# Reading a nanobody interface on ferrous iron transport protein A

Begin with one threonine. It sits in a strand of the target, ferrous iron transport protein A from Curtobacterium, and in the starting model four residues of a nanobody hydrogen-bond to it. The target belongs to a family linked to bacterial iron uptake, and the sequence shown may be only one domain of it. Everything here, structures and effects alike, is what a prediction model expects rather than a measurement, and real binding may differ.

Target sequence: MTDPDLPTTGPSQAALARARALAALDGAELGDRLVVRAHDGDGARDALGELTDRTADTVTIATRRGPVTVRRSDVVAAKPVPPPPPRRARRSEVEPSS

Starting nanobody sequence: QVQLQESGGGLVQAGGSLRLSCAASAASISSYNMGWYRQAPGKERAAAAAASVNGNTYAADSVKGRFTISRDNAKNTVYLQMNSLKPEDTAVYYCAANPATSGYRPYWGQGTQVTVSS

Predicted structure:
């Protein structure tokens, strides 16, 4: 019977996803909103927010929990995301959700 | 580990200006990406401006053209110049720092209150 756990020996899907992520990061402008997934120990973390800096080795994301610096070598995936909806109601009113 | 203390907040009339300072100690800001965040009552904390070690800056759309972040590594201090203030800028303003090489645990100051009256 075929075993779905067969080892992968060619170019990995992870390597292709990472290459696409790095291209997306390189094509982004400062201020663009992104989600960046990166290795963190034996797991992964997401950084969601605005791209505020890019170097040869890092990207920095301004998340709602503070600035996060992600090494490019740790990047697993990245994609642009739409801006969040406004948090503040007009003239201090709380608007119903639409 | 870096320690941050904000100052310069207060009450200001709409259209006015204020300059916030974030004095750092126990480490040099030259190794940190710095930011100013704000939290209005009942709202989540949000980024207002950021300054990287490379000199790149960012400002949120709601403050772009009005707020300017700058850093003075010699004084180990980051500034937020706030011009053309509006009542919706009323918030506690926090300074934040994250190591420029990598990191997921930013350091925060205690915050300084800014209140903009109409």
């Amino acid at each position: 019977m075929t075993d779905p756990d067969l080892p992968t020996t060619g170019p990995s899907q992870a390597a292709l996803a990472r290459a696409r992520a790095l291209a997306a990061l390189d094509g982004a402008e400062l201020g663009d909103r992104l989600v960046v997934r990166a290795h963190d120990g034996d797991g992964a973390r997401d950084a969601l927010g605005e791209l505020t800096d890019r170097t040869a080795d890092t990207v920095t994301i301004a998340t709602r929990r503070g600035p996060v610096t992600v090494r490019r070598s740790d990047v697993v995936a990245a994609k642009p995301v739409p801006p969040p909806p406004p948090r503040r109601a007009r003239r201090s009113e709380v608007e119903p959700s639409s | 580990q870096v320690q941050l203390q904000e100052s310069g907040g207060g009450l200001v009339q709409a259209g006015g200006s204020l300059r916030l300072s974030c004095a750092a100690s126990a480490a040099s800001i030259s190794s940190y990406n710095m930011g100013w965040y704000r939290q209005a009552p009942g709202k989540e904390r949000a980024a207002a401006a950021a300054a990287s070690v490379n000199g790149n800056t960012y400002a949120a759309d709601s403050v772009k053209g009005r707020f300017t972040i700058s850093r003075d590594n010699a004084k180990n201090t980051v500034y937020l110049q706030m011009n053309s203030l509006k009542p919706e800028d009323t918030a506690v303003y926090y300074c934040a720092a994250n190591p420029a090489t990598s990191g997921y645990r930013p350091y925060w100051g205690q915050g300084t209150q800014v209140t903009v009256s109409s």

Residues are numbered sequentially along each chain. The threonine is Thr69 of the target. In the starting model the binder's Asn33 and Asn98 hydrogen-bond to it, as do the backbones of Pro99 and Gly103. Nearby, CDR3 covers the target's Pro67 and Val68. In CDR2, Ser52, Asn54 and Asn56 hydrogen-bond to the target's Asp53, while the framework residue Glu44 forms salt bridges with the target's Arg64 and Arg87.

Each trial changes the working design, which is replaced only when a variant does better.

## CDR3, with a look at CDR2

Q: In the first trial, what happens when Tyr104 to Gly strips a CDR3 position of its side chain?

A: A predicted loss, so the working design stays as it is. Tyr104 lies against the target's Arg45, Val68 and Val70. The model finds no placement for the variant that it trusts, so only the old contacts can be read. Glycine has no side chain to cover those residues, which probably matters.

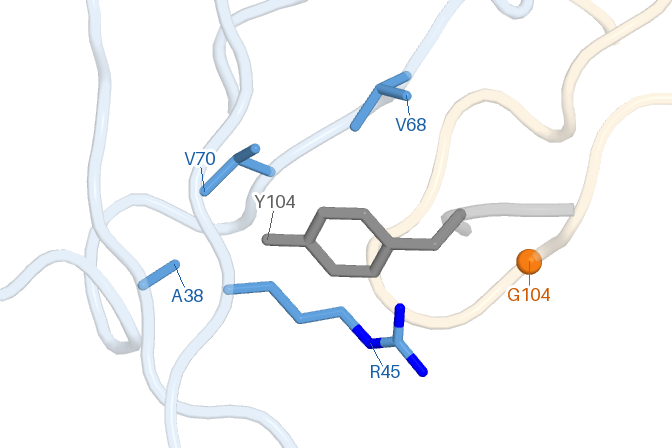
Tyr104 to Gly laid onto the earlier design's pose, with the old side chain gray, the new residue orange, and the target's Arg45, Val68 and Val70 among the residues in blue. Only one of the repeated predictions is pictured each time, with dashes for its possible hydrogen bonds; the description keeps to bonds found in a majority of the models.

Q: The next trial also falls in CDR3. How does Asn98 to Leu fare?

A: It is expected to reduce affinity, and Asn98 is kept. The asparagine touches the target's Pro67 and hydrogen-bonds to Thr69. Leucine cannot make that hydrogen bond, yet it should be at home beside a proline. With no reliable pose for the variant, the cause stays open.

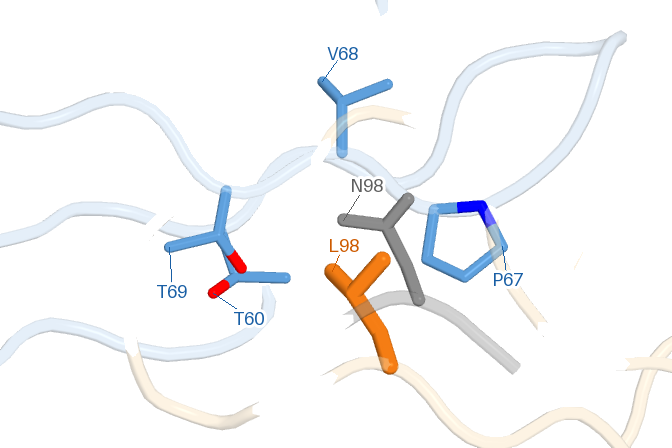
Asn98 to Leu, shown with the target's Thr60, Pro67, Val68 and Thr69.

Q: What does a longer, nonpolar side chain do in the trial of Ser102 to Met?

A: This is a large predicted loss, and the substitution is dropped. Ser102 rests on the target's Arg71. The variant's own position is uncertain, but a bulky nonpolar group is likely a poor exchange for a small polar one beside a charged arginine.

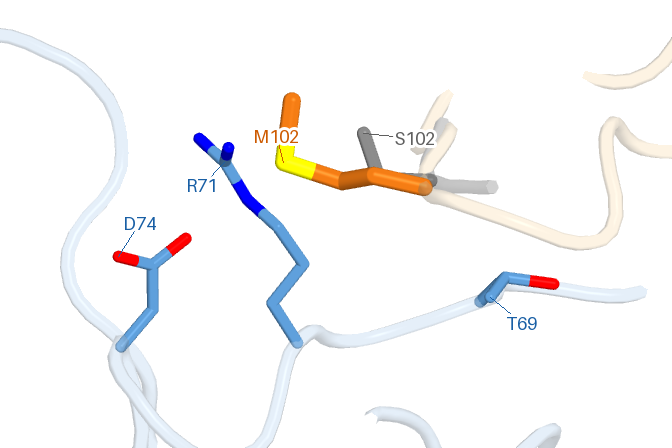
Ser102 to Met, shown with the target's Thr69, Arg71 and Asp74.

Q: Moving to CDR2, what does a negative charge do in the trial of Ala50 to Asp?

A: A predicted loss; alanine remains. Ala50 sits against the target's Thr52, and its CDR2 neighbours contact the target's Glu50 and Asp53. Another acid here probably meets unfavourable like charge, though the model gives no dependable view of the variant.

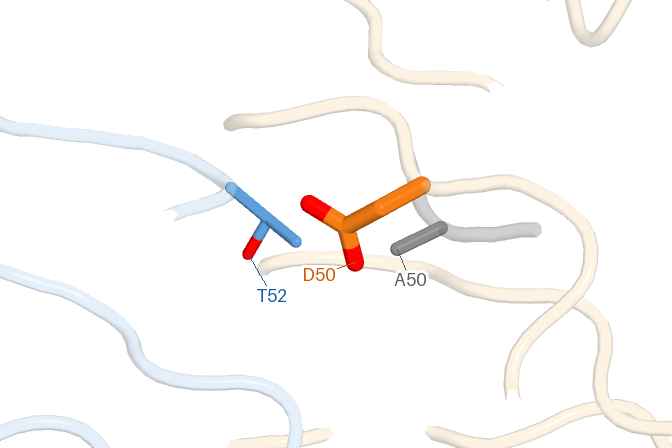
Ala50 to Asp, shown with the target's Thr52.

Q: Back in CDR3, what follows from Ala96 to Arg, a small residue traded for a long, positive one?

A: Affinity is expected to fall, by a large margin, so the working design is unchanged. Ala96 makes a compact contact with the target's Pro67. A long charged side chain is likely a poor match for that small nonpolar contact, although the model cannot place it with confidence.

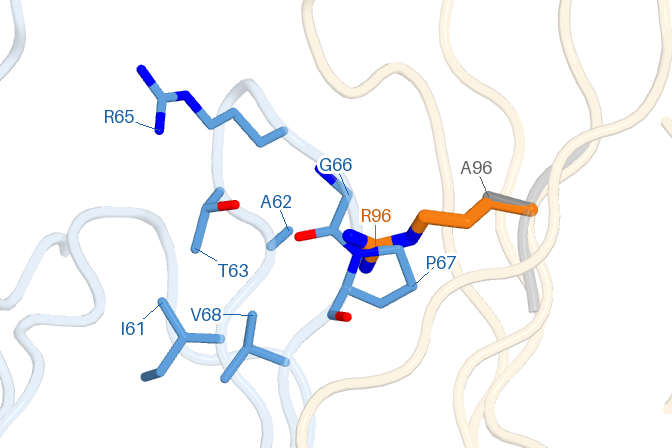
Ala96 to Arg laid onto the earlier design's pose, with the target's Arg65, Gly66, Pro67 and Val68 among the residues drawn.

## From Arg45 to Thr69

Q: Position 104 returns, this time as Tyr104 to Trp. Does a larger aromatic ring help or hurt?

A: It is expected to enhance affinity, and Trp104 joins the working design. The old tyrosine touches the target's Arg45, Val68 and Val70. Tryptophan keeps all three and adds Ala38, Asp46 and Ala47. The broader aromatic surface plausibly covers this mostly nonpolar patch more fully.

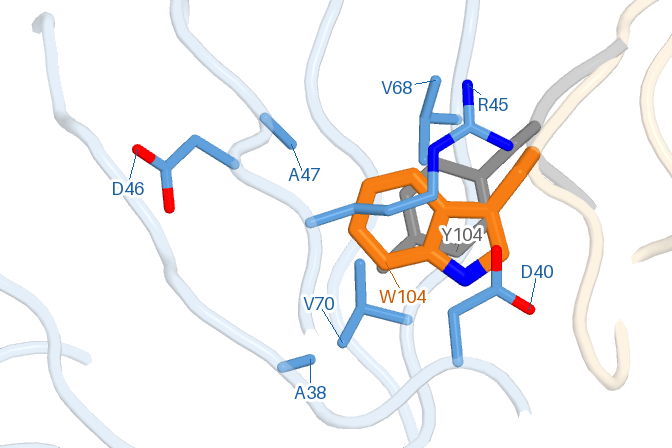
Tyr104 to Trp, shown with the target's Ala38, Arg45, Ala47, Val68 and Val70 among the residues drawn.

Q: Next door, what does a small side chain do in the trial of Gly103 to Ser?

A: Essentially nothing: the prediction is level with the working design, which is not replaced. The backbone-to-backbone hydrogen bond with the target's Thr69 survives. Asn98 gains hydrogen bonds to the backbones of Pro67 and Thr69, and Trp108 now touches Pro67, yet these additions bring no predicted gain.

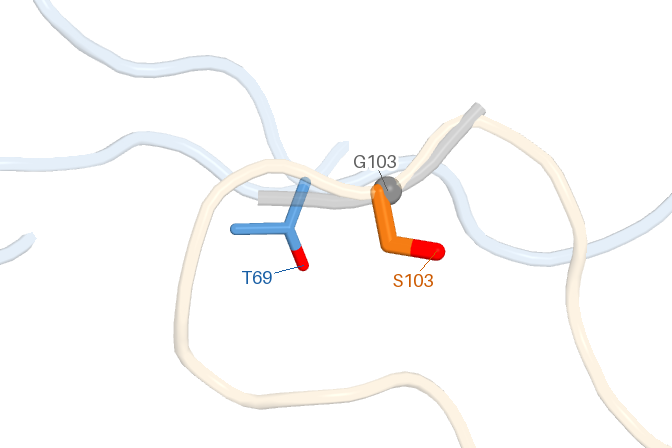
Gly103 to Ser, shown with the target's Thr69.

Q: Two substitutions now arrive together, Tyr58 to Met in CDR2 and Asn98 to Lys in CDR3. What is their joint effect?

A: A large predicted loss, and neither is kept. Tyr58 contacts the target's Gly31, Glu50 and Thr52; Asn98 contacts Pro67 and Val68 and hydrogen-bonds to Thr69. The pair removes an aromatic ring from one place and adds a positive charge in another. Without a trusted pose, or either change tested alone, the blame cannot be divided.

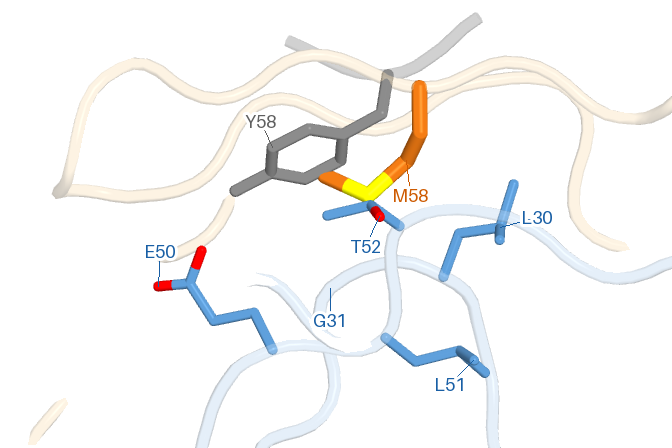
Tyr58 to Met, shown with the target's Gly31, Glu50 and Thr52 among the residues drawn.

Q: What does a big aromatic side chain do at a quieter CDR3 position, in the trial of Ala100 to Phe?

A: Affinity is expected to drop, so Ala100 stays. Both the alanine and the phenylalanine only graze the target's Thr58 and Thr69. The contacts do not explain the result.

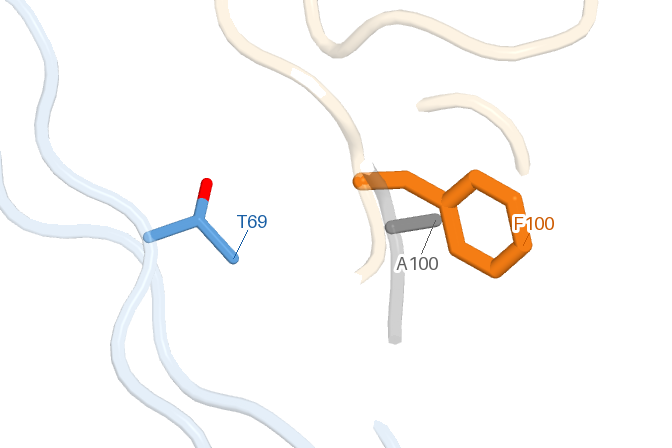
Ala100 to Phe, shown with the target's Thr69.

## Gly66, Pro67 and their surroundings

Q: How does the model judge Pro106 to Met, near the end of CDR3?

A: As a predicted loss, and the proline is retained. Pro106 touches the target's Gly66 and Pro67; methionine holds both and reaches Arg65 and Val68 too. Asn98 also gains hydrogen bonds to the backbones of Pro67 and Thr69, but Trp104 gives up Ala38. More contacts do not mean a better prediction here, and the list does not settle why.

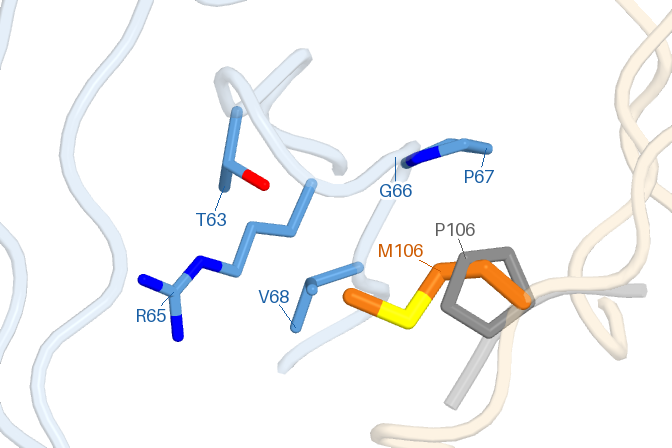
Pro106 to Met, shown with the target's Arg65, Gly66, Pro67 and Val68 among the residues drawn.

Q: Suppose the ring at position 104 is replaced outright, as in Trp104 to Pro. What then?

A: The result is a large predicted loss, and Trp104 remains. The tryptophan spans the target's Ala38, Arg45, Asp46, Ala47, Val68 and Val70. Proline is much smaller and not aromatic, so it probably leaves much of that patch uncovered. The variant's pose is too uncertain to check this.

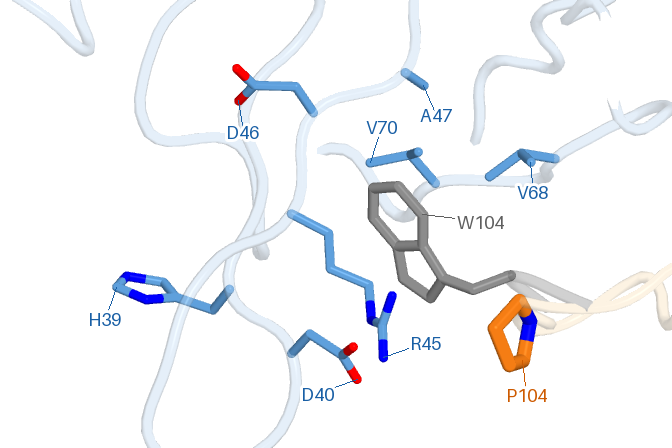
Trp104 to Pro, shown with the target's Arg45, Asp46, Ala47, Val68 and Val70 among the residues drawn.

Q: Gly103 comes up again. What does the larger, polar side chain of Gly103 to Asn do?

A: It is expected to reduce affinity, and glycine is kept. The backbone pairing with the target's Thr69 persists, and Trp108 gains Pro67. Against that, Ala50 loses its contact with Thr52, and Trp104 loses Ala38. The extra bulk may disturb these neighbours.

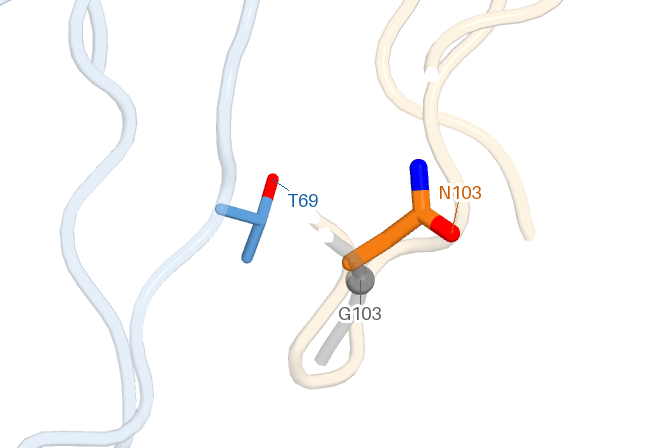
Gly103 to Asn, shown with the target's Thr69.

Q: Ala96 has already been tested with a positive charge. What does a negative one do, in Ala96 to Glu?

A: Another large predicted loss, and again the alanine holds its place against the target's Pro67. The variant has no convincing pose. Since both signs of charge do badly, the likelier problem is a long, charged side chain of either kind at a small nonpolar contact.

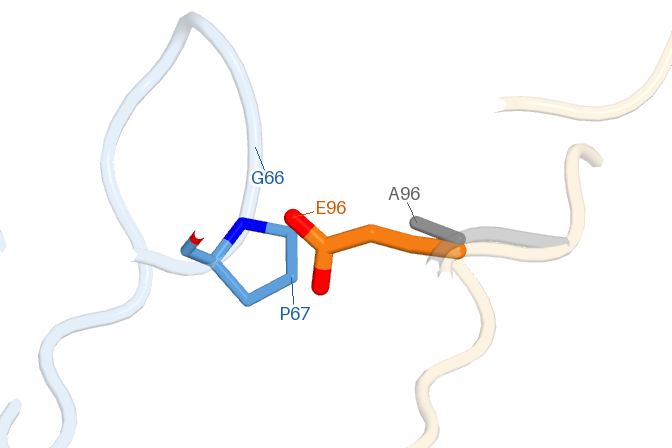
Ala96 to Glu laid onto the earlier design's pose, with the target's Gly66 and Pro67.

Q: Two small trims in CDR3 are tried together, Thr101 to Ser and Pro106 to Ala. Where do they lead?

A: To a large predicted gain, and both enter the working design. Residue 101 stays at the fringe of the target's Thr58, Thr69 and Arg71, while residue 106 still touches Gly66 and Pro67. Elsewhere, Asn98 gains hydrogen bonds to the backbones of Pro67 and Thr69, and Ser102 gains one to Arg71. Those new bonds may contribute, but the trial cannot say which substitution matters.

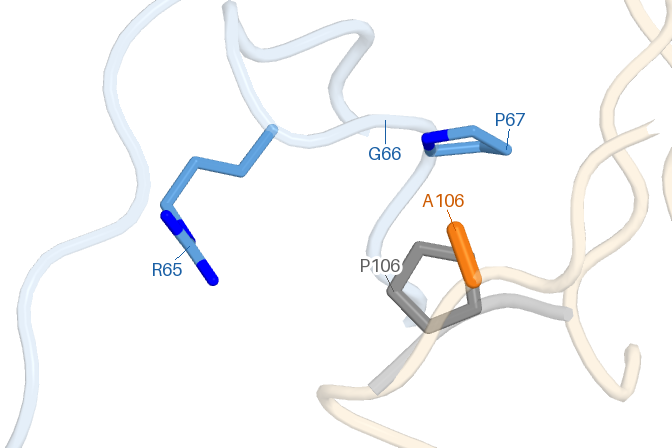
Pro106 to Ala, shown with the target's Arg65, Gly66 and Pro67.

## CDR1 and CDR3 together

Q: What if position 104 carries a positive charge, as in Trp104 to Arg?

A: A predicted loss, so tryptophan stays. The arginine gains a salt bridge with the target's Asp40 and a hydrogen bond to the backbone of Arg45, but it places like charge near Arg45 and keeps contact only with Arg45 and Val68. CDR2 also loses hydrogen bonds from Ser52 and Asn54 to Asp53. One salt bridge probably does not repay the lost aromatic cover.

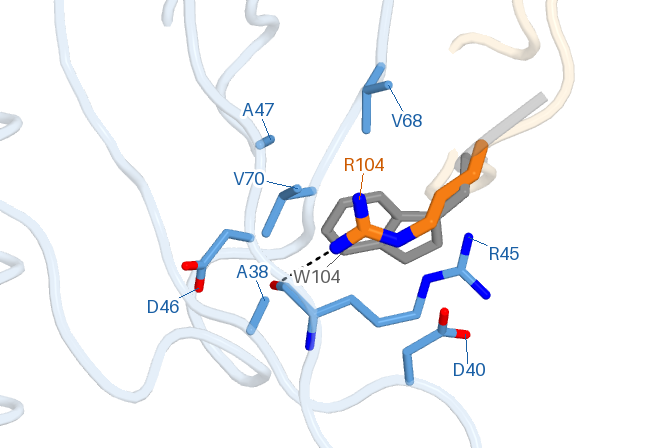
Trp104 to Arg, shown with the target's Asp40, Arg45, Ala47, Val68 and Val70 among the residues drawn.

Q: And a negative charge beside it, in Gly103 to Asp?

A: This too is expected to reduce affinity, and Gly103 remains. The backbone pairing with the target's Thr69 is intact once more. The losses lie elsewhere: Asn56 from Leu30, Ser102 from its hydrogen bond to Arg71, and Trp104 from Ala38. As with asparagine, a larger side chain than serine seems poorly tolerated.

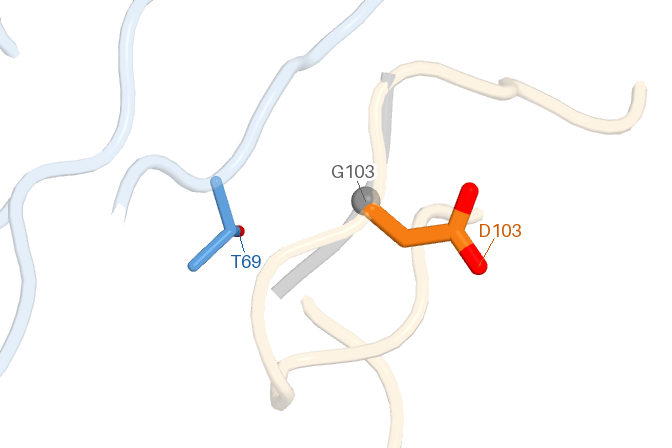
Gly103 to Asp, shown with the target's Thr69.

Q: Trp104 to Arg is now paired with a CDR1 substitution, Asn33 to Thr. Does the partner change the picture?

A: Not for the better: the pair gives a large predicted loss, and the working design stands. Asn33 contacts the target's Thr60 and hydrogen-bonds to Thr60 and Thr69. The arginine alone already brings a loss, so threonine at 33 offers no sign of rescue. Its own effect is untested, and the pair has no reliable pose.

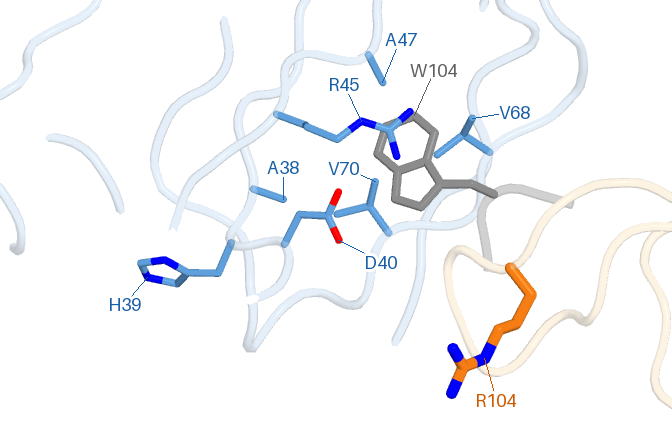
Trp104 to Arg in the paired variant, shown with the target's Asp40, Arg45, Val68 and Val70 among the residues drawn.

Q: What does a branched, nonpolar residue do in the trial of Asn98 to Ile?

A: It brings a predicted gain, and Ile98 enters the working design. Asparagine's hydrogen bonds to the target's Pro67 and Thr69 disappear, while contact with Pro67 and Val68 remains. Asn33 and Ser102 each lose a hydrogen bond as well, to Thr69 and Arg71. Nonpolar contact may outweigh these losses, but the earlier leucine result, in a different working design, shows that being nonpolar is no guarantee.

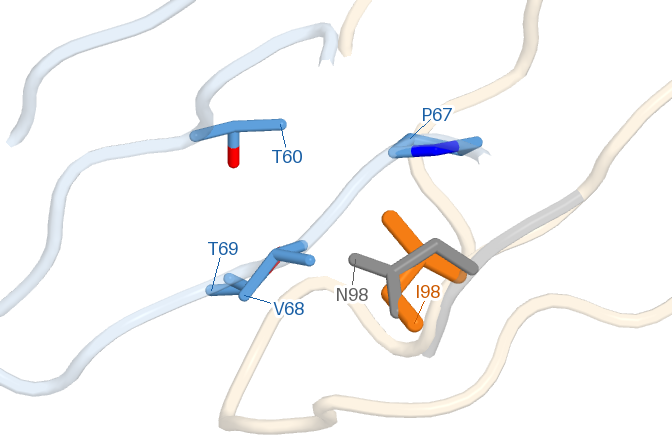
Asn98 to Ile, shown with the target's Thr60, Pro67, Val68 and Thr69.

Q: Does the size of that nonpolar side chain matter? The trial is Ile98 to Ala.

A: Apparently so, since the predicted loss is large and isoleucine is kept. Alanine still meets the target's Pro67 but no longer reaches Val68. Asn33 regains its hydrogen bond to Thr69, and Trp104 adds Asp40, without making up the difference. Alanine is probably too small to fill this spot.

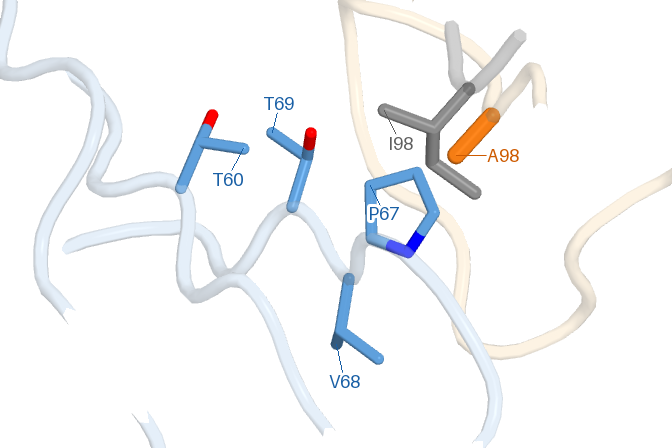
Ile98 to Ala, shown with the target's Thr60, Pro67, Val68 and Thr69.

## What this site asks of a binder

The best design overall is the last working design, carrying Ile98, Ser101, Trp104 and Ala106. It has a large predicted gain over the start, and its modelled interface is confident.

Final nanobody sequence: QVQLQESGGGLVQAGGSLRLSCAASAASISSYNMGWYRQAPGKERAAAAAASVNGNTYAADSVKGRFTISRDNAKNTVYLQMNSLKPEDTAVYYCAAIPASSGWRAYWGQGTQVTVSS

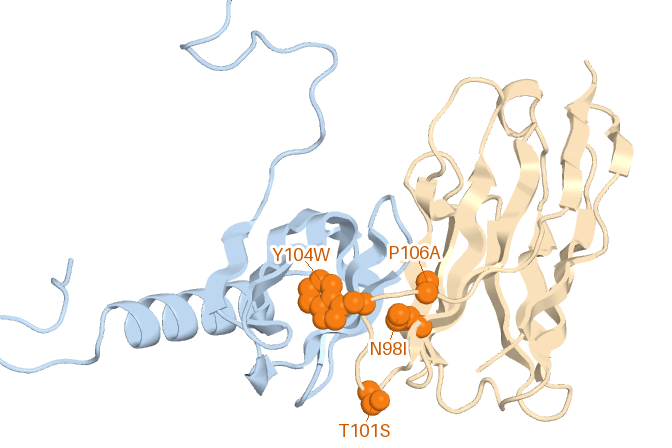
The whole final complex, with the target pale blue, the binder pale orange, and the side chains that differ from the start as orange spheres.

The predictions favor a broad aromatic side chain at binder position 104, over the target's Arg45, Ala47, Val68 and Val70. Tryptophan does better than tyrosine, while glycine, proline and arginine all lose ground. At position 98 they favor isoleucine against Pro67 and Val68. Alanine is too little there, and leucine fails in the starting design, so shape or context may matter as much as polarity.

Around these two, small residues do best. Position 96 favors alanine and does poorly with either charge. Position 103 accepts glycine or serine, but not asparagine or aspartate. Positions 50, 100 and 102 each fare worse with the one larger residue tried. At 106, methionine brings a loss; alanine arrives with a gain, but only alongside Ser101, so its own share is unknown.

Some contacts in the final model are never tested by substitution: Ser52, Asn54 and Asn56 hydrogen-bonding to the target's Asp53, and Glu44 bridging to Arg64. Their chemistry looks sensible, but their importance remains an assumption. What the predictions advise against is charge beside Pro67, bulk near Thr69, and trading the aromatic cover at position 104 for a single salt bridge.